# Exploring a minibinder against an anti-sigma factor antagonist

The binder covers a largely helical surface on an anti-sigma factor antagonist from Cyanophyceae, where small and hydrophobic side chains are bordered by charged ones. All structures and effects described here come from computation, and real binding may differ.

Target sequence: MFKVFQPNQFVTEVNAFEIREWVQDSISKGANHLLIDFQDVTFINSSGLGALAIALKMVRDAGCRLAICSLSAQARMTLEIAGMDRAFEIYACSDEFKRNTLEVQAQGV

Starting binder, 69 residues: SEEEKEIKKLIKIAKDLIDELEKKRKKKGLNTKKLMKFLRKSLDKVVKGNDLKEFKEFVEHLEAFLDVI

Here is the predicted structure of the unmutated complex.
Amino acid sequence: MFKVFQPNQFVTEVNAFEIREWVQDSISKGANHLLIDFQDVTFINSSGLGALAIALKMVRDAGCRLAICSLSAQARMTLEIAGMDRAFEIYACSDEFKRNTLEVQAQGV
Amino acid sequence: SEEEKEIKKLIKIAKDLIDELEKKRKKKGLNTKKLMKFLRKSLDKVVKGNDLKEFKEFVEHLEAFLDVI
Repeated sequence: MFKVFQPNQFVTEVNAFEIREWVQDSISKGANHLLIDFQDVTFINSSGLGALAIALKMVRDAGCRLAICSLSAQARMTLEIAGMDRAFEIYACSDEFKRNTLEVQAQGV
Repeated sequence: SEEEKEIKKLIKIAKDLIDELEKKRKKKGLNTKKLMKFLRKSLDKVVKGNDLKEFKEFVEHLEAFLDVI
């Protein structure tokens, strides 16, 4: 089962709690493939990066999978500065993630 | 005060975590200049805010960074 979260406008201290809650709720409902879709995100700051790092740790501790997609140039550069671009599975768009996830589920019959 | 003592401890912990992260990334052969500048500026902002909750959150973020990168 997979879940997608789409932050609106920015990823900062303003919505960091929402991201953490979404991850916790998704894991509690038995999701094992999580995606954060950045298509509407134009800005991310250090607090937002912290929230993403915490989300990734939560997902790894639960044995789940977390990916991101649809990064703007600003968001990609910010992740690269923090060294987080190597920590995440990154997809061009949500459809690419869904295709990859469906292939994984079919193989794991 | 007790809050001021706790903030001083958290500043030291944050500085030590930033140093540890720098060492870890240098050992992997990665450039650290931009990342360290980014983290130290972020710490400076938290210090100016002088809010215990923000210090605790910043340390939590650094611990997560050390874990995932």

The binder's second and third helices face two stretches of the target, S46 to K57 and I81 to M84. Every substitution is in the binder, and each variant is compared with the working design, the best one so far.

## F38Y

What does a hydroxyl on this second-helix ring do?

Result: F38Y is predicted to impair binding. The phenylalanine rests against target S46 and L49, whereas the tyrosine variant has no reliable placement. Burying a polar group there may be costly.

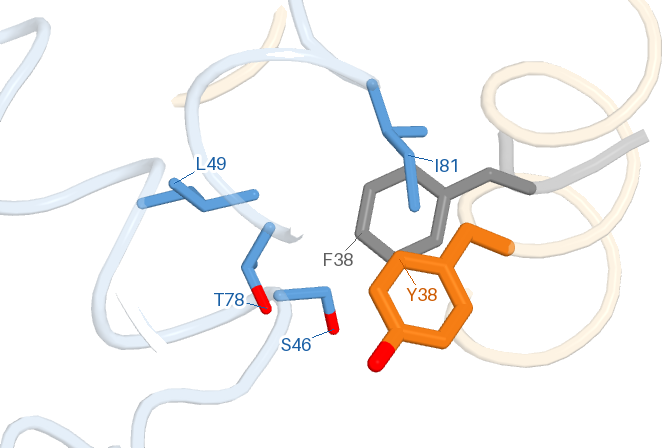
F38Y near target S46, L49, T78 and I81, with the old side chain gray, the new one orange and target residues blue. Each close-up shows one of several predicted models, with close polar atoms joined by dashes; a bond that most other predictions lack is treated as absent in the text.

## H61L

How does leucine fare in place of this third-helix histidine?

Result: Predicted binding is weaker. The histidine lies over target S47, G50 and I54, and with leucine the docking becomes uncertain. A purely hydrophobic side chain may suit this partly polar patch poorly.

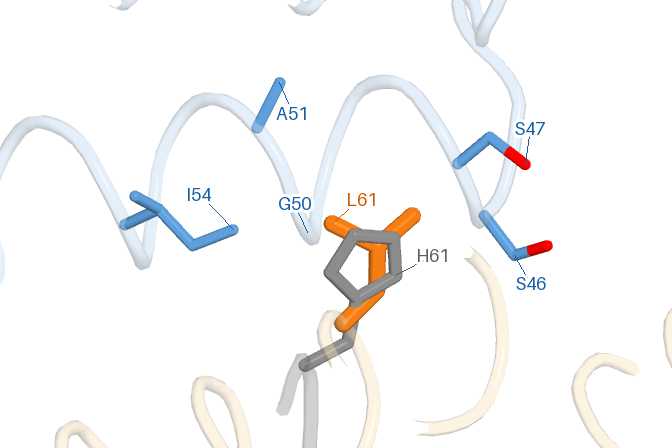
H61L beside target S47, G50 and I54.

## L35P + I69A

What follows from proline in the second helix and alanine at the binder's tip?

Result: The variant is expected to be a weaker binder. Binder L35 touches target A82, and I69 touches target G83 and M84. Both substitutions remove hydrophobic bulk, and no dependable complex emerges, but either could be responsible.

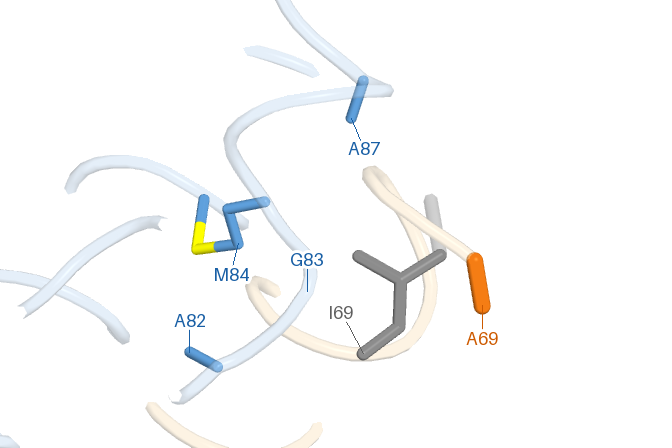
I69A near target G83 and M84, with the variant overlaid on the earlier pose.

## E60Q + I69V

What if a third-helix charge is neutralized and the terminal residue shortened?

Result: The pair is predicted to impair binding. Binder E60 forms a salt bridge with target R20 and touches target I54. Glutamine lacks that charge, while valine offers target M84 less surface. Either could explain the uncertain pose.

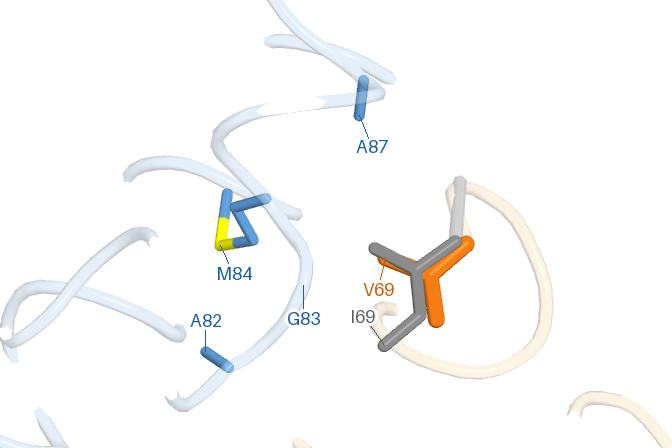
I69V beside target G83 and M84.

## H61F

What happens when phenylalanine replaces the histidine?

Result: Predicted binding weakens, and the binder finds no settled position. Phenylalanine keeps a ring for the patch at target S47, G50 and I54 but, like leucine, gives up polarity, which may matter here.

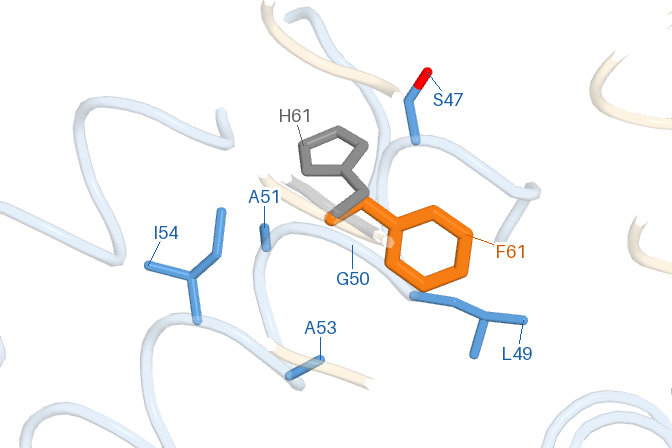
H61F facing target S47, G50 and I54.

## E60R + A64G

How do a charge reversal and a glycine affect the third helix?

Result: This is expected to be a weaker binder, and its placement is unclear. Arginine would put positive charge near target R20. Glycine removes the methyl group that meets target A53 and I54, and may loosen the helix. Their effects cannot be separated.

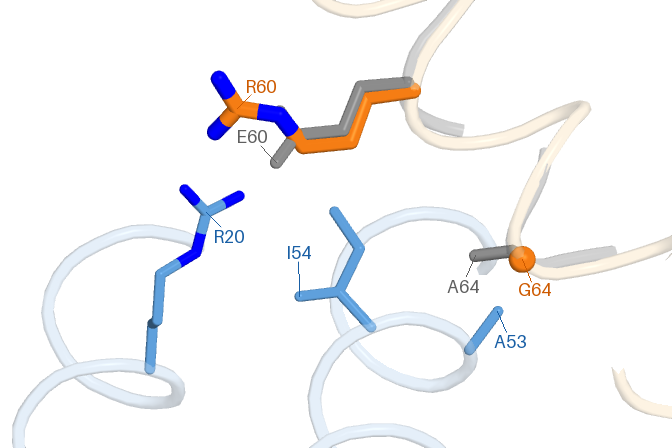
E60R + A64G near target R20, A53 and I54, superimposed on the earlier pose.

## E60K

What does lysine do at binder position 60?

Result: E60K alone is predicted to impair binding, leaving no trustworthy pose. Lysine cannot replace the glutamate's salt bridge to target R20. A need for negative charge would fit the glutamine and arginine variants too.

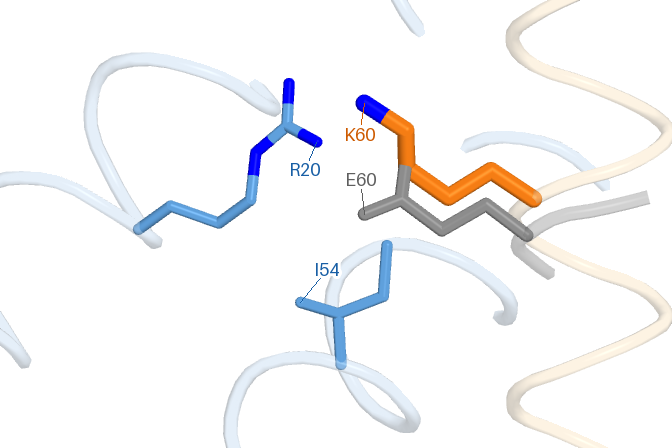
E60K beside target R20 and I54.

## L35P

What does the proline do by itself?

Result: Predicted binding is weaker, with the docking unresolved. Proline replaces the leucine that meets target A82 and constrains the backbone, which may disturb the starting arrangement.

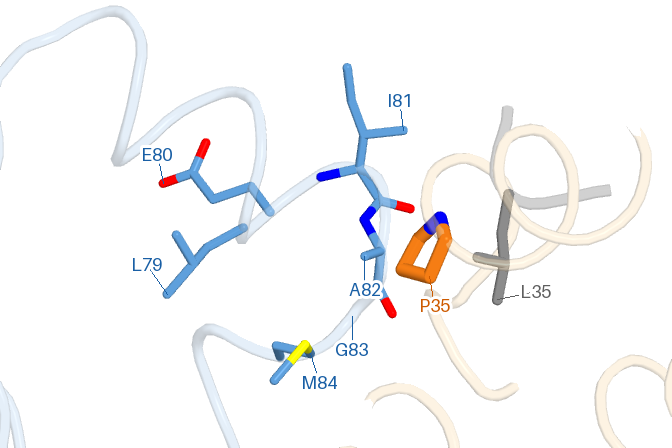
L35P near target I81, A82 and G83, with the variant laid over the earlier pose.

## F65Y + I69A

How do tyrosine and alanine behave near the binder's end?

Result: The combination is expected to be a weaker binder, with no clear binding position. Binder F65 sits among target L49, A53 and M84, where a hydroxyl may be unwelcome, and alanine trims the neighboring I69 contact. Neither effect is isolated, and the starting sequence remains the working design.

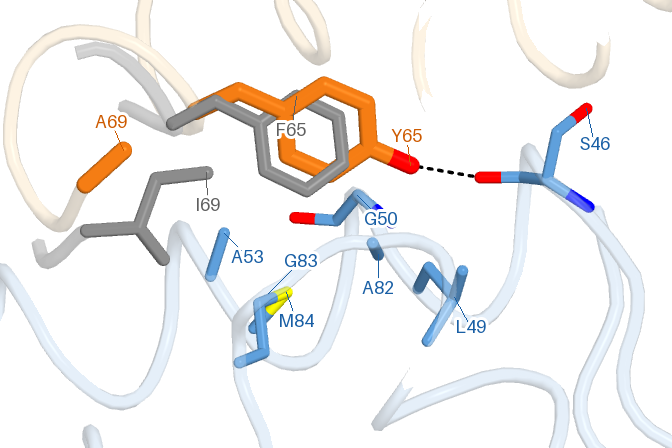
F65Y + I69A near target L49, A53, G83 and M84.

## L35P + H61E

What happens when the proline is paired with glutamate at binder position 61?

Result: Together they are predicted to improve binding, and both enter the working design. Binder P35 touches target G83 as well as A82, while E61 keeps only the histidine's contact with target G50. Binder R25 gains a hydrogen bond to the target's G83 backbone, and binder F38 reaches target A82.

There are costs. Binder D67 loses its salt bridge to target K57 and approaches the like-charged target D61, while binder V68 and I69 leave target A53 and M84, respectively. Since proline alone fares worse, the glutamate appears important, though it is never tried separately.

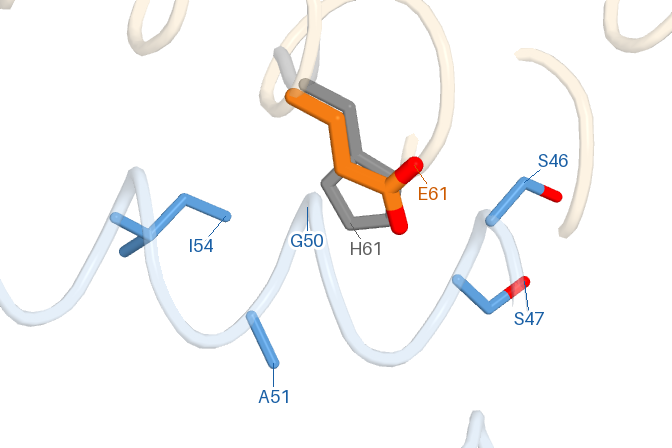
H61E beside target S47, G50 and I54.

## P35V + F38L

What do valine and leucine make of these second-helix positions?

Result: Predicted binding is weaker. Valine keeps target A82 but loses G83. Leucine touches only target S46, where phenylalanine also reaches L49, I81 and A82, and binder R25 loses its hydrogen bond. New contacts elsewhere, including binder F65 with target A82, apparently fail to compensate.

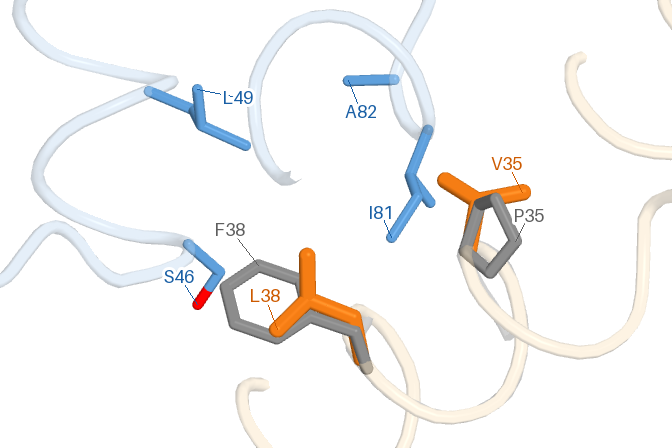
P35V + F38L near target S46, L49, I81 and A82, with the old binder overlaid on the new pose.

## K34R + V68I

How does this pair of conservative substitutions fare?

Result: The variant is expected to be a stronger binder and is carried forward. In the second helix, arginine only grazes target I81, as lysine does. In the third, isoleucine gives up target M84 but adds A53 and A87, retaining L56, K57 and a backbone hydrogen bond to target R60. Fuller hydrophobic packing is a plausible cause, although the pair is tested only together.

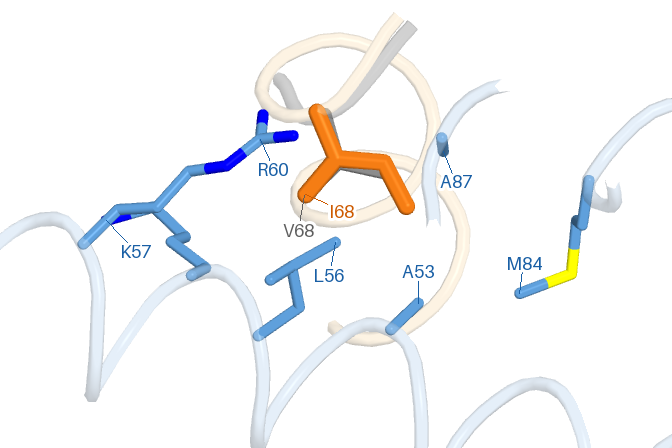
V68I among target A53, L56, K57, R60, M84 and A87.

## F38Q + I68Q

What does glutamine do at both positions?

Result: Predicted binding is far weaker, and no credible pose remains. Binder F38 and I68 each cover a mostly hydrophobic patch, around target L49 and L56 respectively. Polar amides would probably shed water there without finding good hydrogen-bond partners.

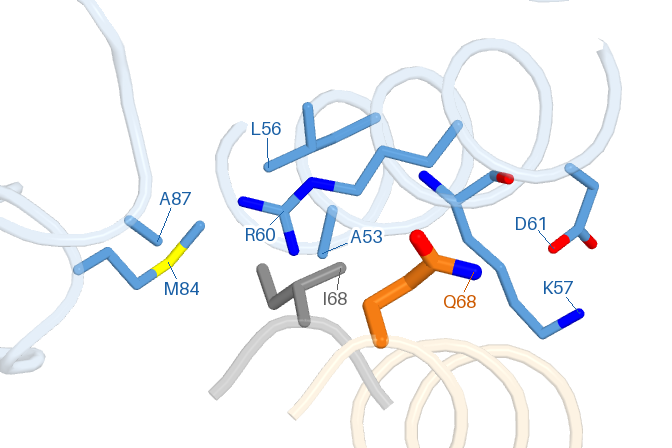
I68Q near target A53, L56 and A87, with the variant placed on the earlier pose.

## E22K + R25F

What comes of putting lysine and phenylalanine in the first helix?

Result: These substitutions are predicted to improve binding, and both are kept. Binder position 22 has no persistent target contact either way. At 25, a ring lying against target G83 replaces the arginine's hydrogen bond, and glycine's exposed backbone may suit a flat partner. However, binder P35 loses target G83 and binder F65 loses target L49 and A53, so the contacts do not fully explain the gain.

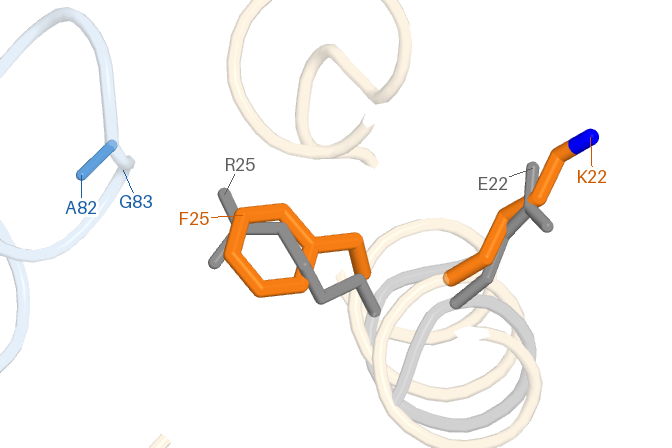
E22K + R25F, shown with target A82 and G83.

## F65M

How does methionine compare with this third-helix ring?

Result: F65M is expected to be a stronger binder and becomes the working design. Both side chains touch target M84, but binder I68 now reaches target F88 and binder I69 regains target M84. The flexible methionine may let its neighbors settle closer.

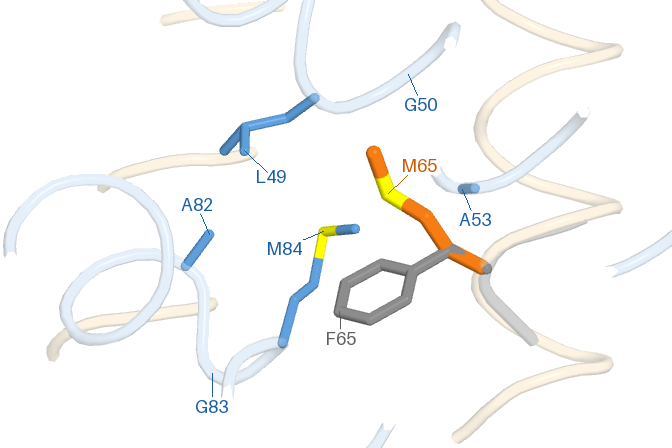
F65M near target L49, A53 and M84.

## L30I

What does moving a side-chain branch do in the loop after the first helix?

Result: Predicted binding is stronger, and L30I is retained. Isoleucine lies against target R86 just as leucine does. Binder K28 gains a backbone hydrogen bond with that arginine, while binder I69 leaves target M84. Branching nearer the backbone may reposition the loop.

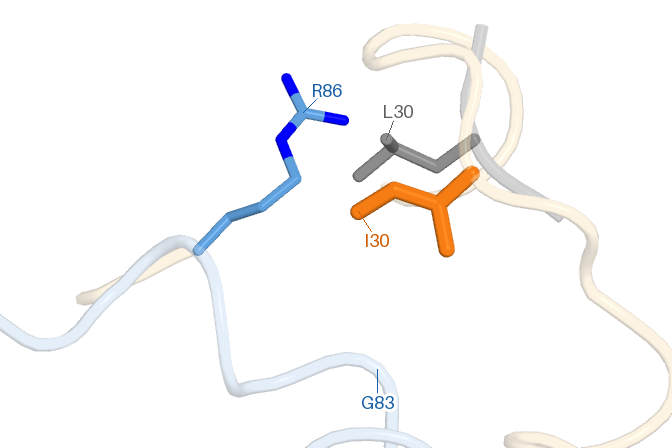
L30I beside target G83 and R86.

## What this target wants from a binder

The best design carries E22K + R25F + L30I + K34R + L35P + H61E + F65M + V68I. Its predicted binding is far stronger than the starting design's, and its interface is modelled with confidence.

Final sequence: SEEEKEIKKLIKIAKDLIDELKKKFKKKGINTKRPMKFLRKSLDKVVKGNDLKEFKEFVEELEAMLDII

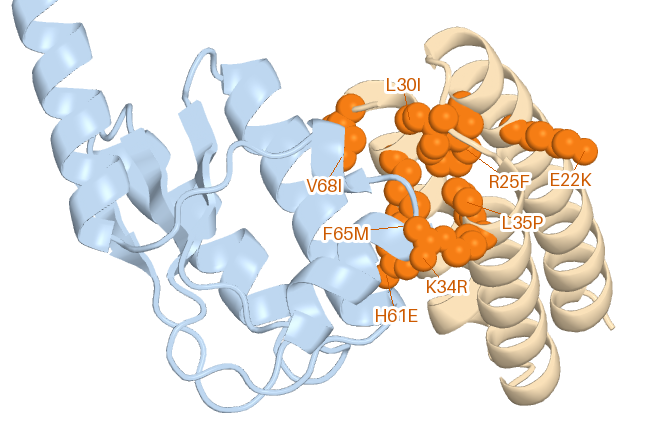
The whole final complex, with the target pale blue, the binder pale orange and side chains that differ from the start as orange spheres.

The predictions favor hydrophobic side chains at the heart of the interface. Binder F38 spans target S46, L49, I81 and A82, while binder I68 covers target A53, L56, K57, A87 and F88. Between them, the binder's small A64 meets target A53 and I54, and its flexible M65 meets target M84. At the edge, the favored design sets F25 against target G83 and I30 against target R86.

The predictions also favor an acid at binder position 60, paired with target R20, and glutamate at 61 together with proline at 35. They disfavor that proline alone, leucine or phenylalanine at 61, and positive charge at 60. Every variant that replaces binder F38 or shortens binder I69 is predicted to bind more weakly, as is the one with glutamine at 68, though most of these also carry a second substitution.